Editing a minibinder against a class II aldolase

The starting design is a 65-residue helical minibinder, modelled with its first and fourth helices lying against a class II aldolase from Alphaproteobacteria.

Target sequence: MSDENDLRQAIVDACNVLNSSGINQGTAGNISLRHGNQMLISPSATPYDQMTAEMIAATDLDSDPTATPIGHWQGPRKPSTEWRFHWQLLQQRPEISAVVHAHPPFCTSLAILRKDIPACHYMVAAFGGNDVKCAGYATFGSQHLADLALTAMAGRHACLLANHGMITVGTSLDQAMWRAVELEALARQYHQALQIGEPVILSTAEIDETLALFAGYGRNDD

Starting binder: GFLTDVERKFYKNMFRRQYKKSGPEFLEFLGLTPEEFEEIMNSDDFDEYFADLYEIFKEYMLSNQ

Structure prediction before any mutation:
């Protein structure tokens, strides 16, 4: 259907933006979108500049991933080896429609230290609360990693993955991609501040006050 | 411009999608008329506007999530 093909092409385009911006390198990252009761996901081991919409894998969100070691998919190429946390996020959180994963340098640096990102900047609120947690370490592609990611992302729109990278989610690809850009910017700011001093951390009340001001900013209130 | 062709296309389309989704409220937040918005989206000098527009855009996205 042309709508599905548009979503497939959007994944290809977004993957290329991740590489162009430096948020992703090579084929390390992966992106998924909800389409009806299916997950569309970038394929494994496919250079992004050669990736086409036809190469995007599709799999059912209701299928039991434990019935087959690699899951079932439609398409000419295997889904990303990291499909399990994409699938589990989309299946268990029906409000999200997009999942972005990459190894951007500053997020990954903090993940290597297994550091959460605290409220070091008011933009932390873009991720649903006053922090971004670092999920514990598990082997890439494993169910255990997916479980850890789900736990770390409870009530949030992002997490770090220890010694690995990060995940962002959104109700649309644009929102998840915007969060990926902003998470790397936040991680860079926190990383750089840690090199020169002790970060001053905003309270939950300070974050909430700022968000309330933005809710009225630029809008006509009657 | 400092945006790559891929990035420029993506951000222009993201701004257009947000305008379609949110209507006049989005442009009012950006401080633009519909005519100004279209002129900028079609401009060869888009990159010169991008830094300022993106800063306002991210505040819009934060406020409307």

The binder's opening loop and helix 1 meet target residues N16, V17, S20, S21, D174 and M177, while helix 2 rests on target Y217 and G218. Helix 4 and the tail run past target W178, R179 and E182 and the surfaces around target A125 and F214.

All structures and effects on binding here are computational predictions, not measurements. Each variant is made from and compared with the reference, meaning the best design so far. Edits always name binder residues.

1. Q: What does Y60F do in helix 4? A: The predicted effect is neutral. Neither ring keeps a contact with the target, so the lost hydroxyl has no evident role at the interface. The starting design remains the reference.

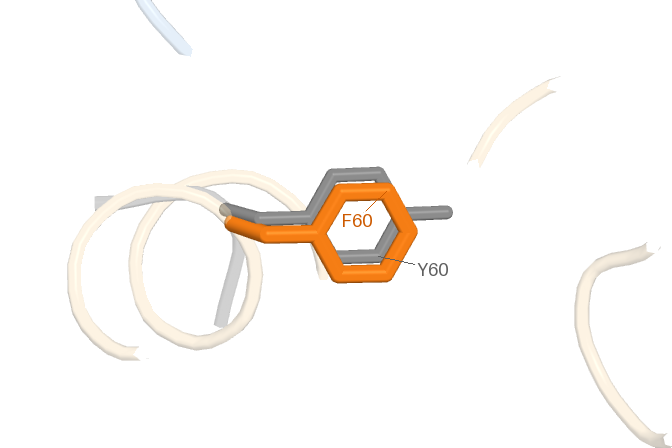
Y60F, with the old side chain gray and the new one orange; target residues, blue in other close-ups, are too distant to be drawn. Dashes in these pictures mark polar contacts in a single prediction; the text goes by what most predictions agree on, which may be fewer bonds.

2. Q: How does F10R fare in helix 1? A: The predicted effect is strongly negative. Binder F10 lies against target V17 and M177, whereas the arginine variant cannot be placed reliably on the target. A charged group is probably a poor match for this nonpolar patch.

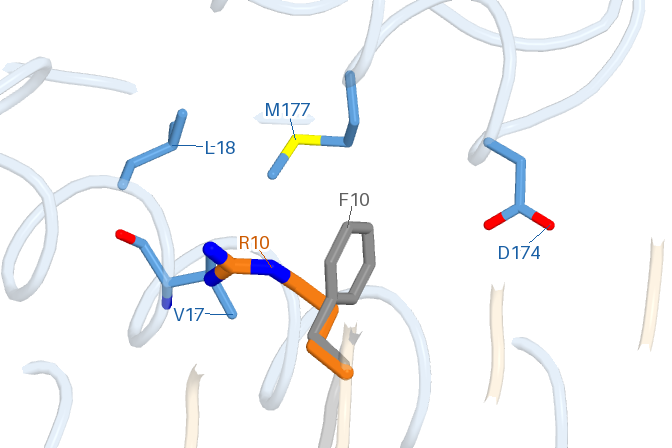
F10R overlaid on the reference pose, with target V17, L18, D174 and M177.

3. Q: What follows from T4S in the opening loop? A: The prediction is positive, and this variant becomes the reference. Serine keeps threonine's hydrogen bond to target S20 while shedding a methyl group, and binder V6 loses contact with target V17. The smaller residue may fit the loop more easily, though the contacts do not explain the gain.

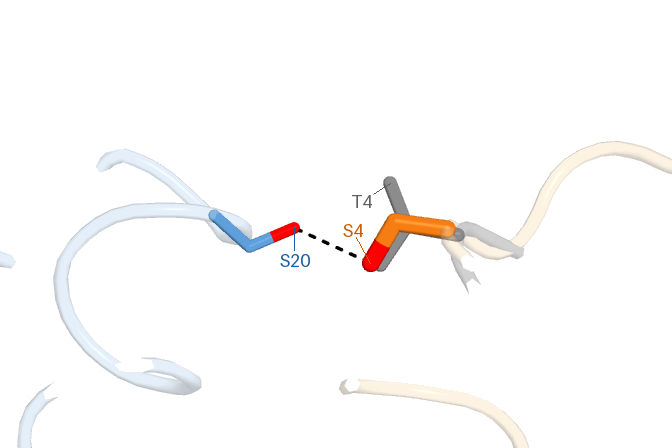
T4S beside target S20.

4. Q: What happens with R17Y/K58W/S63A, spanning helices 1 and 4? A: Together they have a large negative effect on predicted binding. In the reference, binder R17 and K58 form salt bridges with target D174 and E182 respectively, and binder S63 hydrogen-bonds to the backbone of target F214. The variant has no dependable pose. Removing these polar groups is a plausible cause, but no single edit can be blamed.

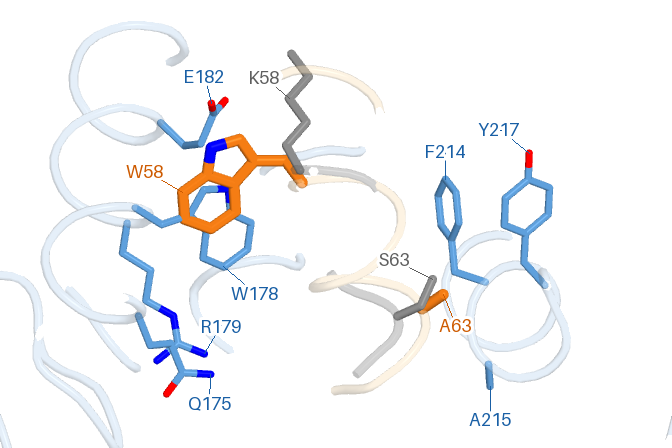
K58W and S63A overlaid on the reference pose, with target Q175, W178, R179, E182, F214, A215 and Y217.

5. Q: How does N13E/L30F/E59F compare, with edits in helices 1, 2 and 4? A: Predicted binding is essentially unchanged, so the reference stays. Binder positions 13 and 30 make no lasting target contact before or after. The new F59 ring keeps glutamate's contact with target F214 and adds target Y122. However, binder Y54 leaves target W178 and binder K58 loses its salt bridge, perhaps offsetting the added packing.

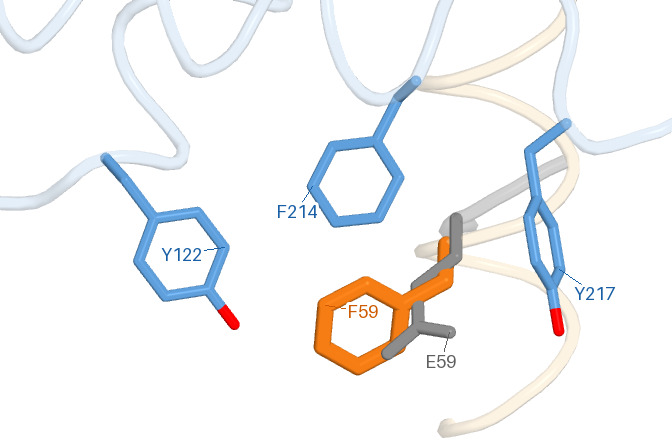
E59F with target Y122, F214 and Y217.

6. Q: What is the effect of E7F in helix 1? A: It is computed to be strongly negative. Binder E7 hydrogen-bonds to target S20 and sits against both that serine and S21. Phenylalanine touches target V17 and S21 but cannot supply the hydrogen bond, and binder S4 also loses its bond to target S20. Added nonpolar contact apparently cannot make up for losing both bonds.

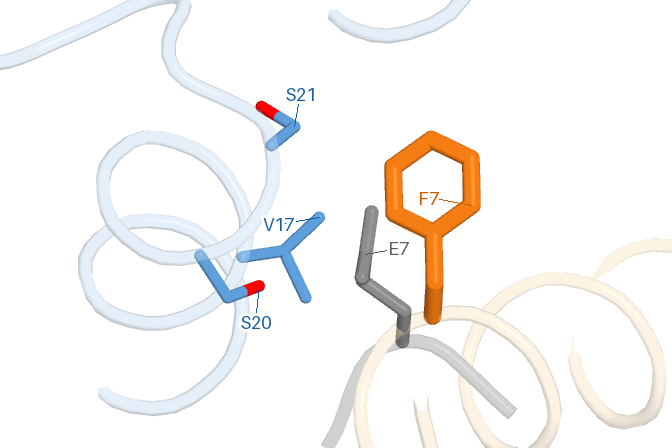
E7F with target V17, S20 and S21.

7. Q: What does L62F bring to helix 4? A: The modelled effect is negative. Leucine nestles among target Y122, A125, A126 and F214. Phenylalanine trades target Y122 for M123 and L211, while binder Y54 stops packing against target E182. Both side chains are hydrophobic, so the difficulty may be the larger, flatter shape of the ring.

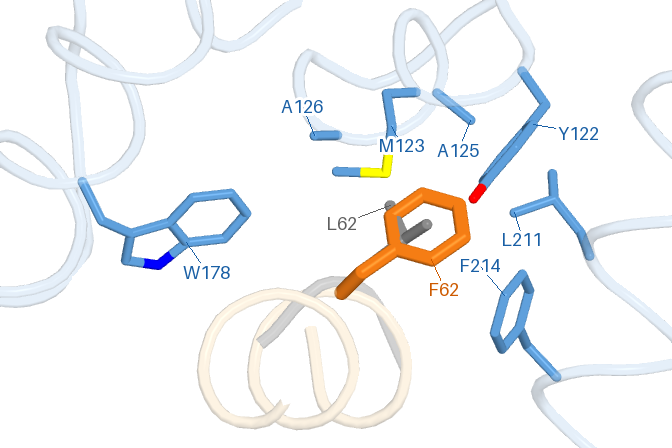
L62F among target Y122, M123, A125, A126, W178, L211 and F214.

8. Q: How does Q65R fare at the binder's C-terminus? A: The prediction is sharply negative. Glutamine hydrogen-bonds to target R179 and the backbone of target A125, and rests on target A126. Arginine instead turns toward target A215 and G216, and binder Y54, L62 and S63 each lose a packing contact. Its positive charge probably sits poorly beside target R179, from which glutamine's amide can accept a hydrogen bond.

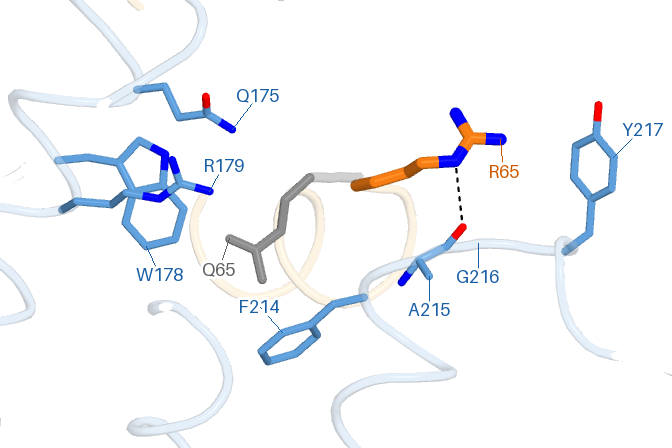
Q65R with target Q175, W178, R179, F214, A215, G216 and Y217.

9. Q: What comes of K58R/E59F/S63F, all in helix 4? A: The combined predicted effect is positive, and all three edits enter the reference. Binder R58 retains the salt bridge to target E182 but not lysine's contact with target W178. Binder position 59 shifts from target F214 to Y122, and position 63 exchanges a hydrogen bond to the target backbone for ring packing on target L211 and F214. Covering this nonpolar surface while keeping the charge pair may explain the gain, although the individual contributions are unresolved.

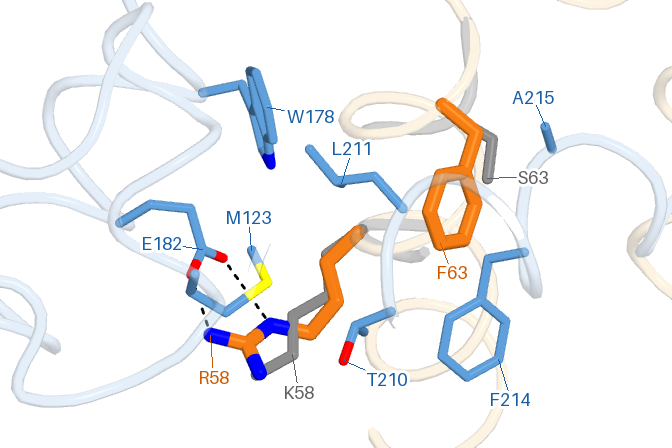
K58R and S63F with target M123, W178, E182, T210, L211, F214 and A215.

10. Q: What about E28K/A51P/F63S, in helices 2 and 4? A: The computed effect is neutral, and the reference stands. Binder K28 only grazes target R219 and N220, and position 51 stays out of contact. Serine at binder position 63 keeps target F214 but loses L211, while binder F59 gains target M123 and F214. This neighboring ring may compensate, and F63 appears dispensable in this combination.

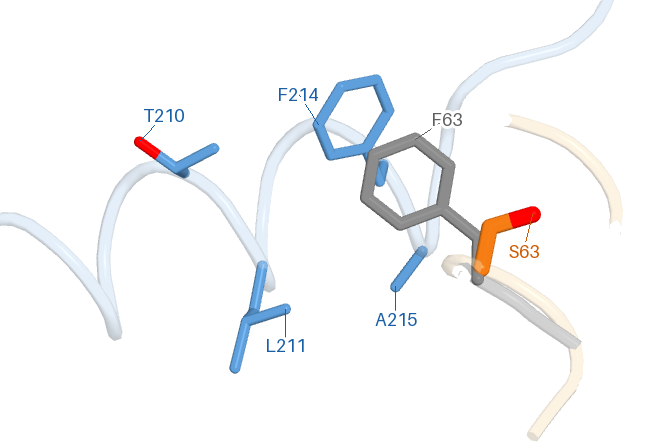
F63S with target T210, L211, F214 and A215.

11. Q: How does the design respond to D52G in helix 4? A: No appreciable change is predicted, and the edit is not kept. Neither residue holds a target contact. Glycine can loosen a helix, and binder Y54 and F59 pick up target V181 and M123 respectively, but no net effect emerges.

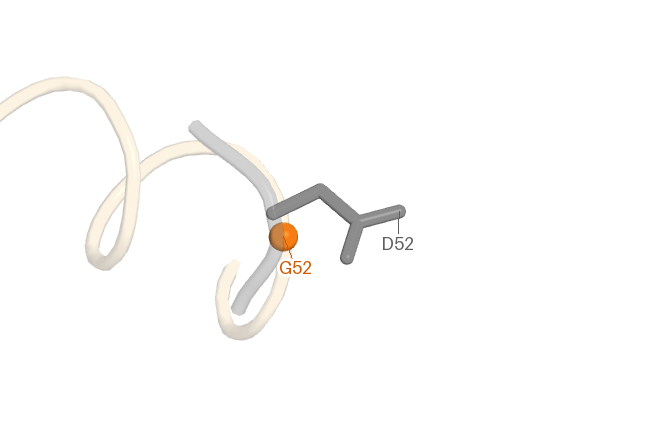
D52G, with no target residue near enough to be drawn.

12. Q: What does S4A/F57L/F63S do across the opening loop and helix 4? A: Its predicted effect is negative. Alanine removes the hydroxyl that bonds to target S20, leucine gives up a faint contact with target W178, and serine again loses target L211. Since F63S is tolerated in variant 10, the missing hydrogen bond is a reasonable suspect, though it is not tested alone.

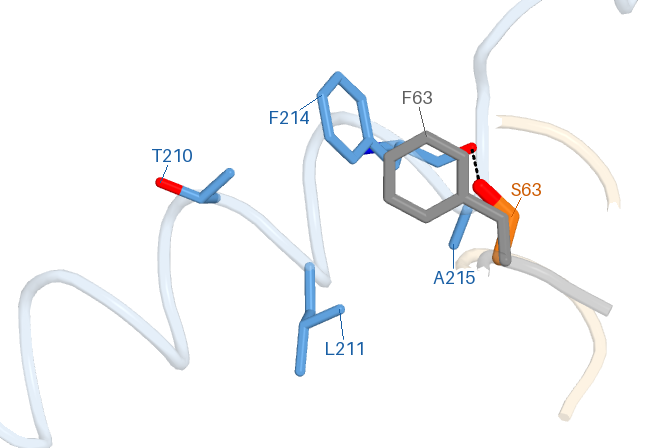
F63S beside target T210, L211, F214 and A215.

13. Q: What is the result of Q65I in the tail? A: A large negative effect is predicted. Isoleucine leans on target W178, abandoning the hydrogen bonds to target A125 and R179 and the contact with A126. Binder L62 and F63 also lose target L211. With both charged and nonpolar replacements faring badly, glutamine's neutral amide seems to be what suits this site.

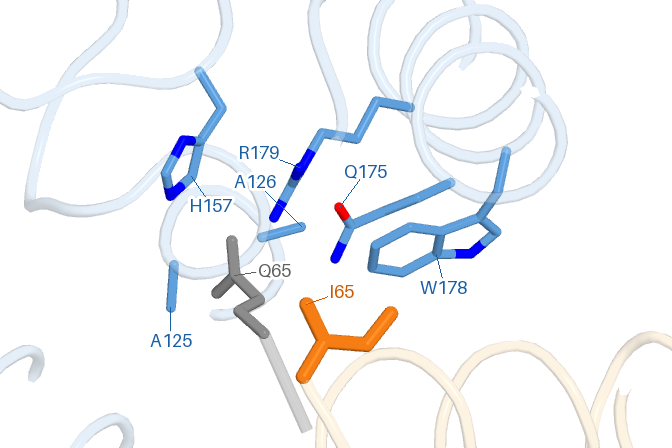
Q65I with target A125, A126, H157, Q175, W178 and R179.

14. Q: How does E7S/E25D/F57Y fare, in helices 1, 2 and 4? A: The prediction is neutral, leaving the reference in place. Binder S7 merely brushes target V17 and S20, without glutamate's hydrogen bond, and binder Y54 loses its bond to target E182. Meanwhile, binder D25 engages target R219 and the N220 backbone, and binder Y57 settles against target W178. These gains may balance the losses, or serine may simply fit position 7 more readily than phenylalanine does.

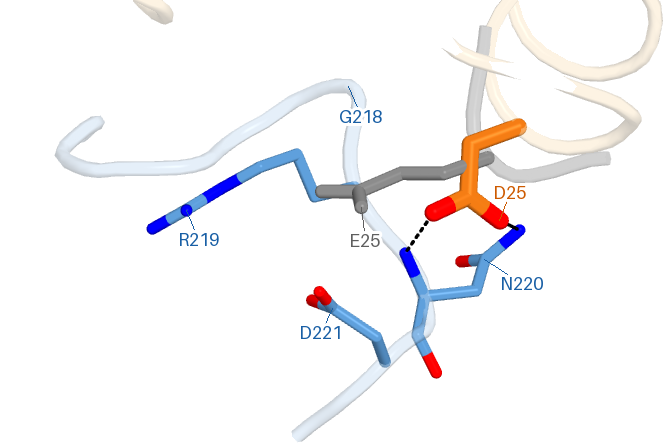
E25D with target G218, R219, N220 and D221.

15. Q: What does P24D change in helix 2? A: The modelled effect is neutral, and the reference is retained. Neither proline nor aspartate has a persistent target contact, so the added charge presumably finds no partner.

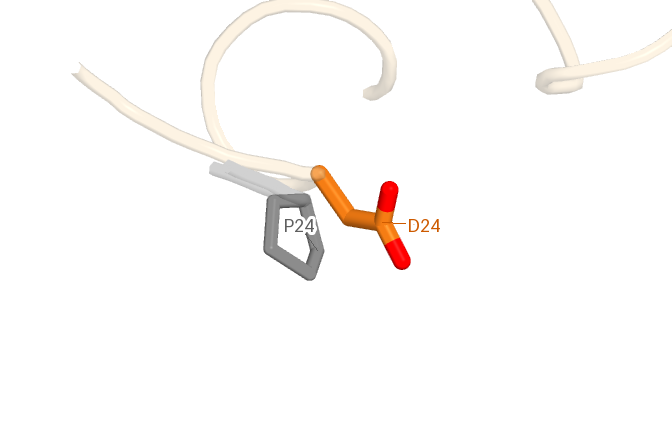
P24D, with no target residue close enough to be shown.

The best design is variant 9, carrying T4S/K58R/E59F/S63F. Relative to the start, the predicted effect is strongly positive, and its interface is modelled with confidence.

Final binder: GFLSDVERKFYKNMFRRQYKKSGPEFLEFLGLTPEEFEEIMNSDDFDEYFADLYEIFRFYMLFNQ

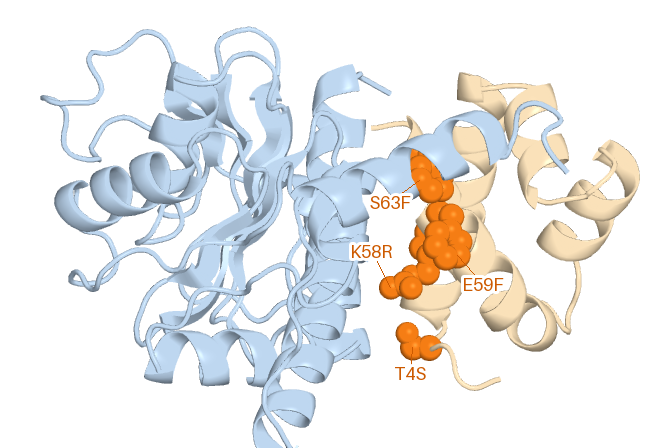
The final complex, with the target pale blue, the binder pale orange and the side chains changed from the start as orange spheres.

Around helix 1, the predictions favor a hydrophobic binder F10 against target V17 and M177, and a small hydroxyl at binder position 4 to bond with target S20. Binder position 7 suits a polar residue, either glutamate or, in one combination, serine. Positive charges at binder positions 17 and 58 pair with target D174 and E182, although neither is tested alone.

Toward the C-terminus, they favor leucine at binder position 62 against target A125 and A126, and glutamine at 65 bridging target A125 and R179. Binder R58, F59 and F63 are favored as a group, with the rings covering target Y122, L211 and F214. Single edits at the noncontacting binder positions 24, 52 and 60 offer little. The predictions argue against a positive charge at binder position 10, a bulky ring at 7 or 62, replacing the amide at 65, and stripping several polar contacts at once.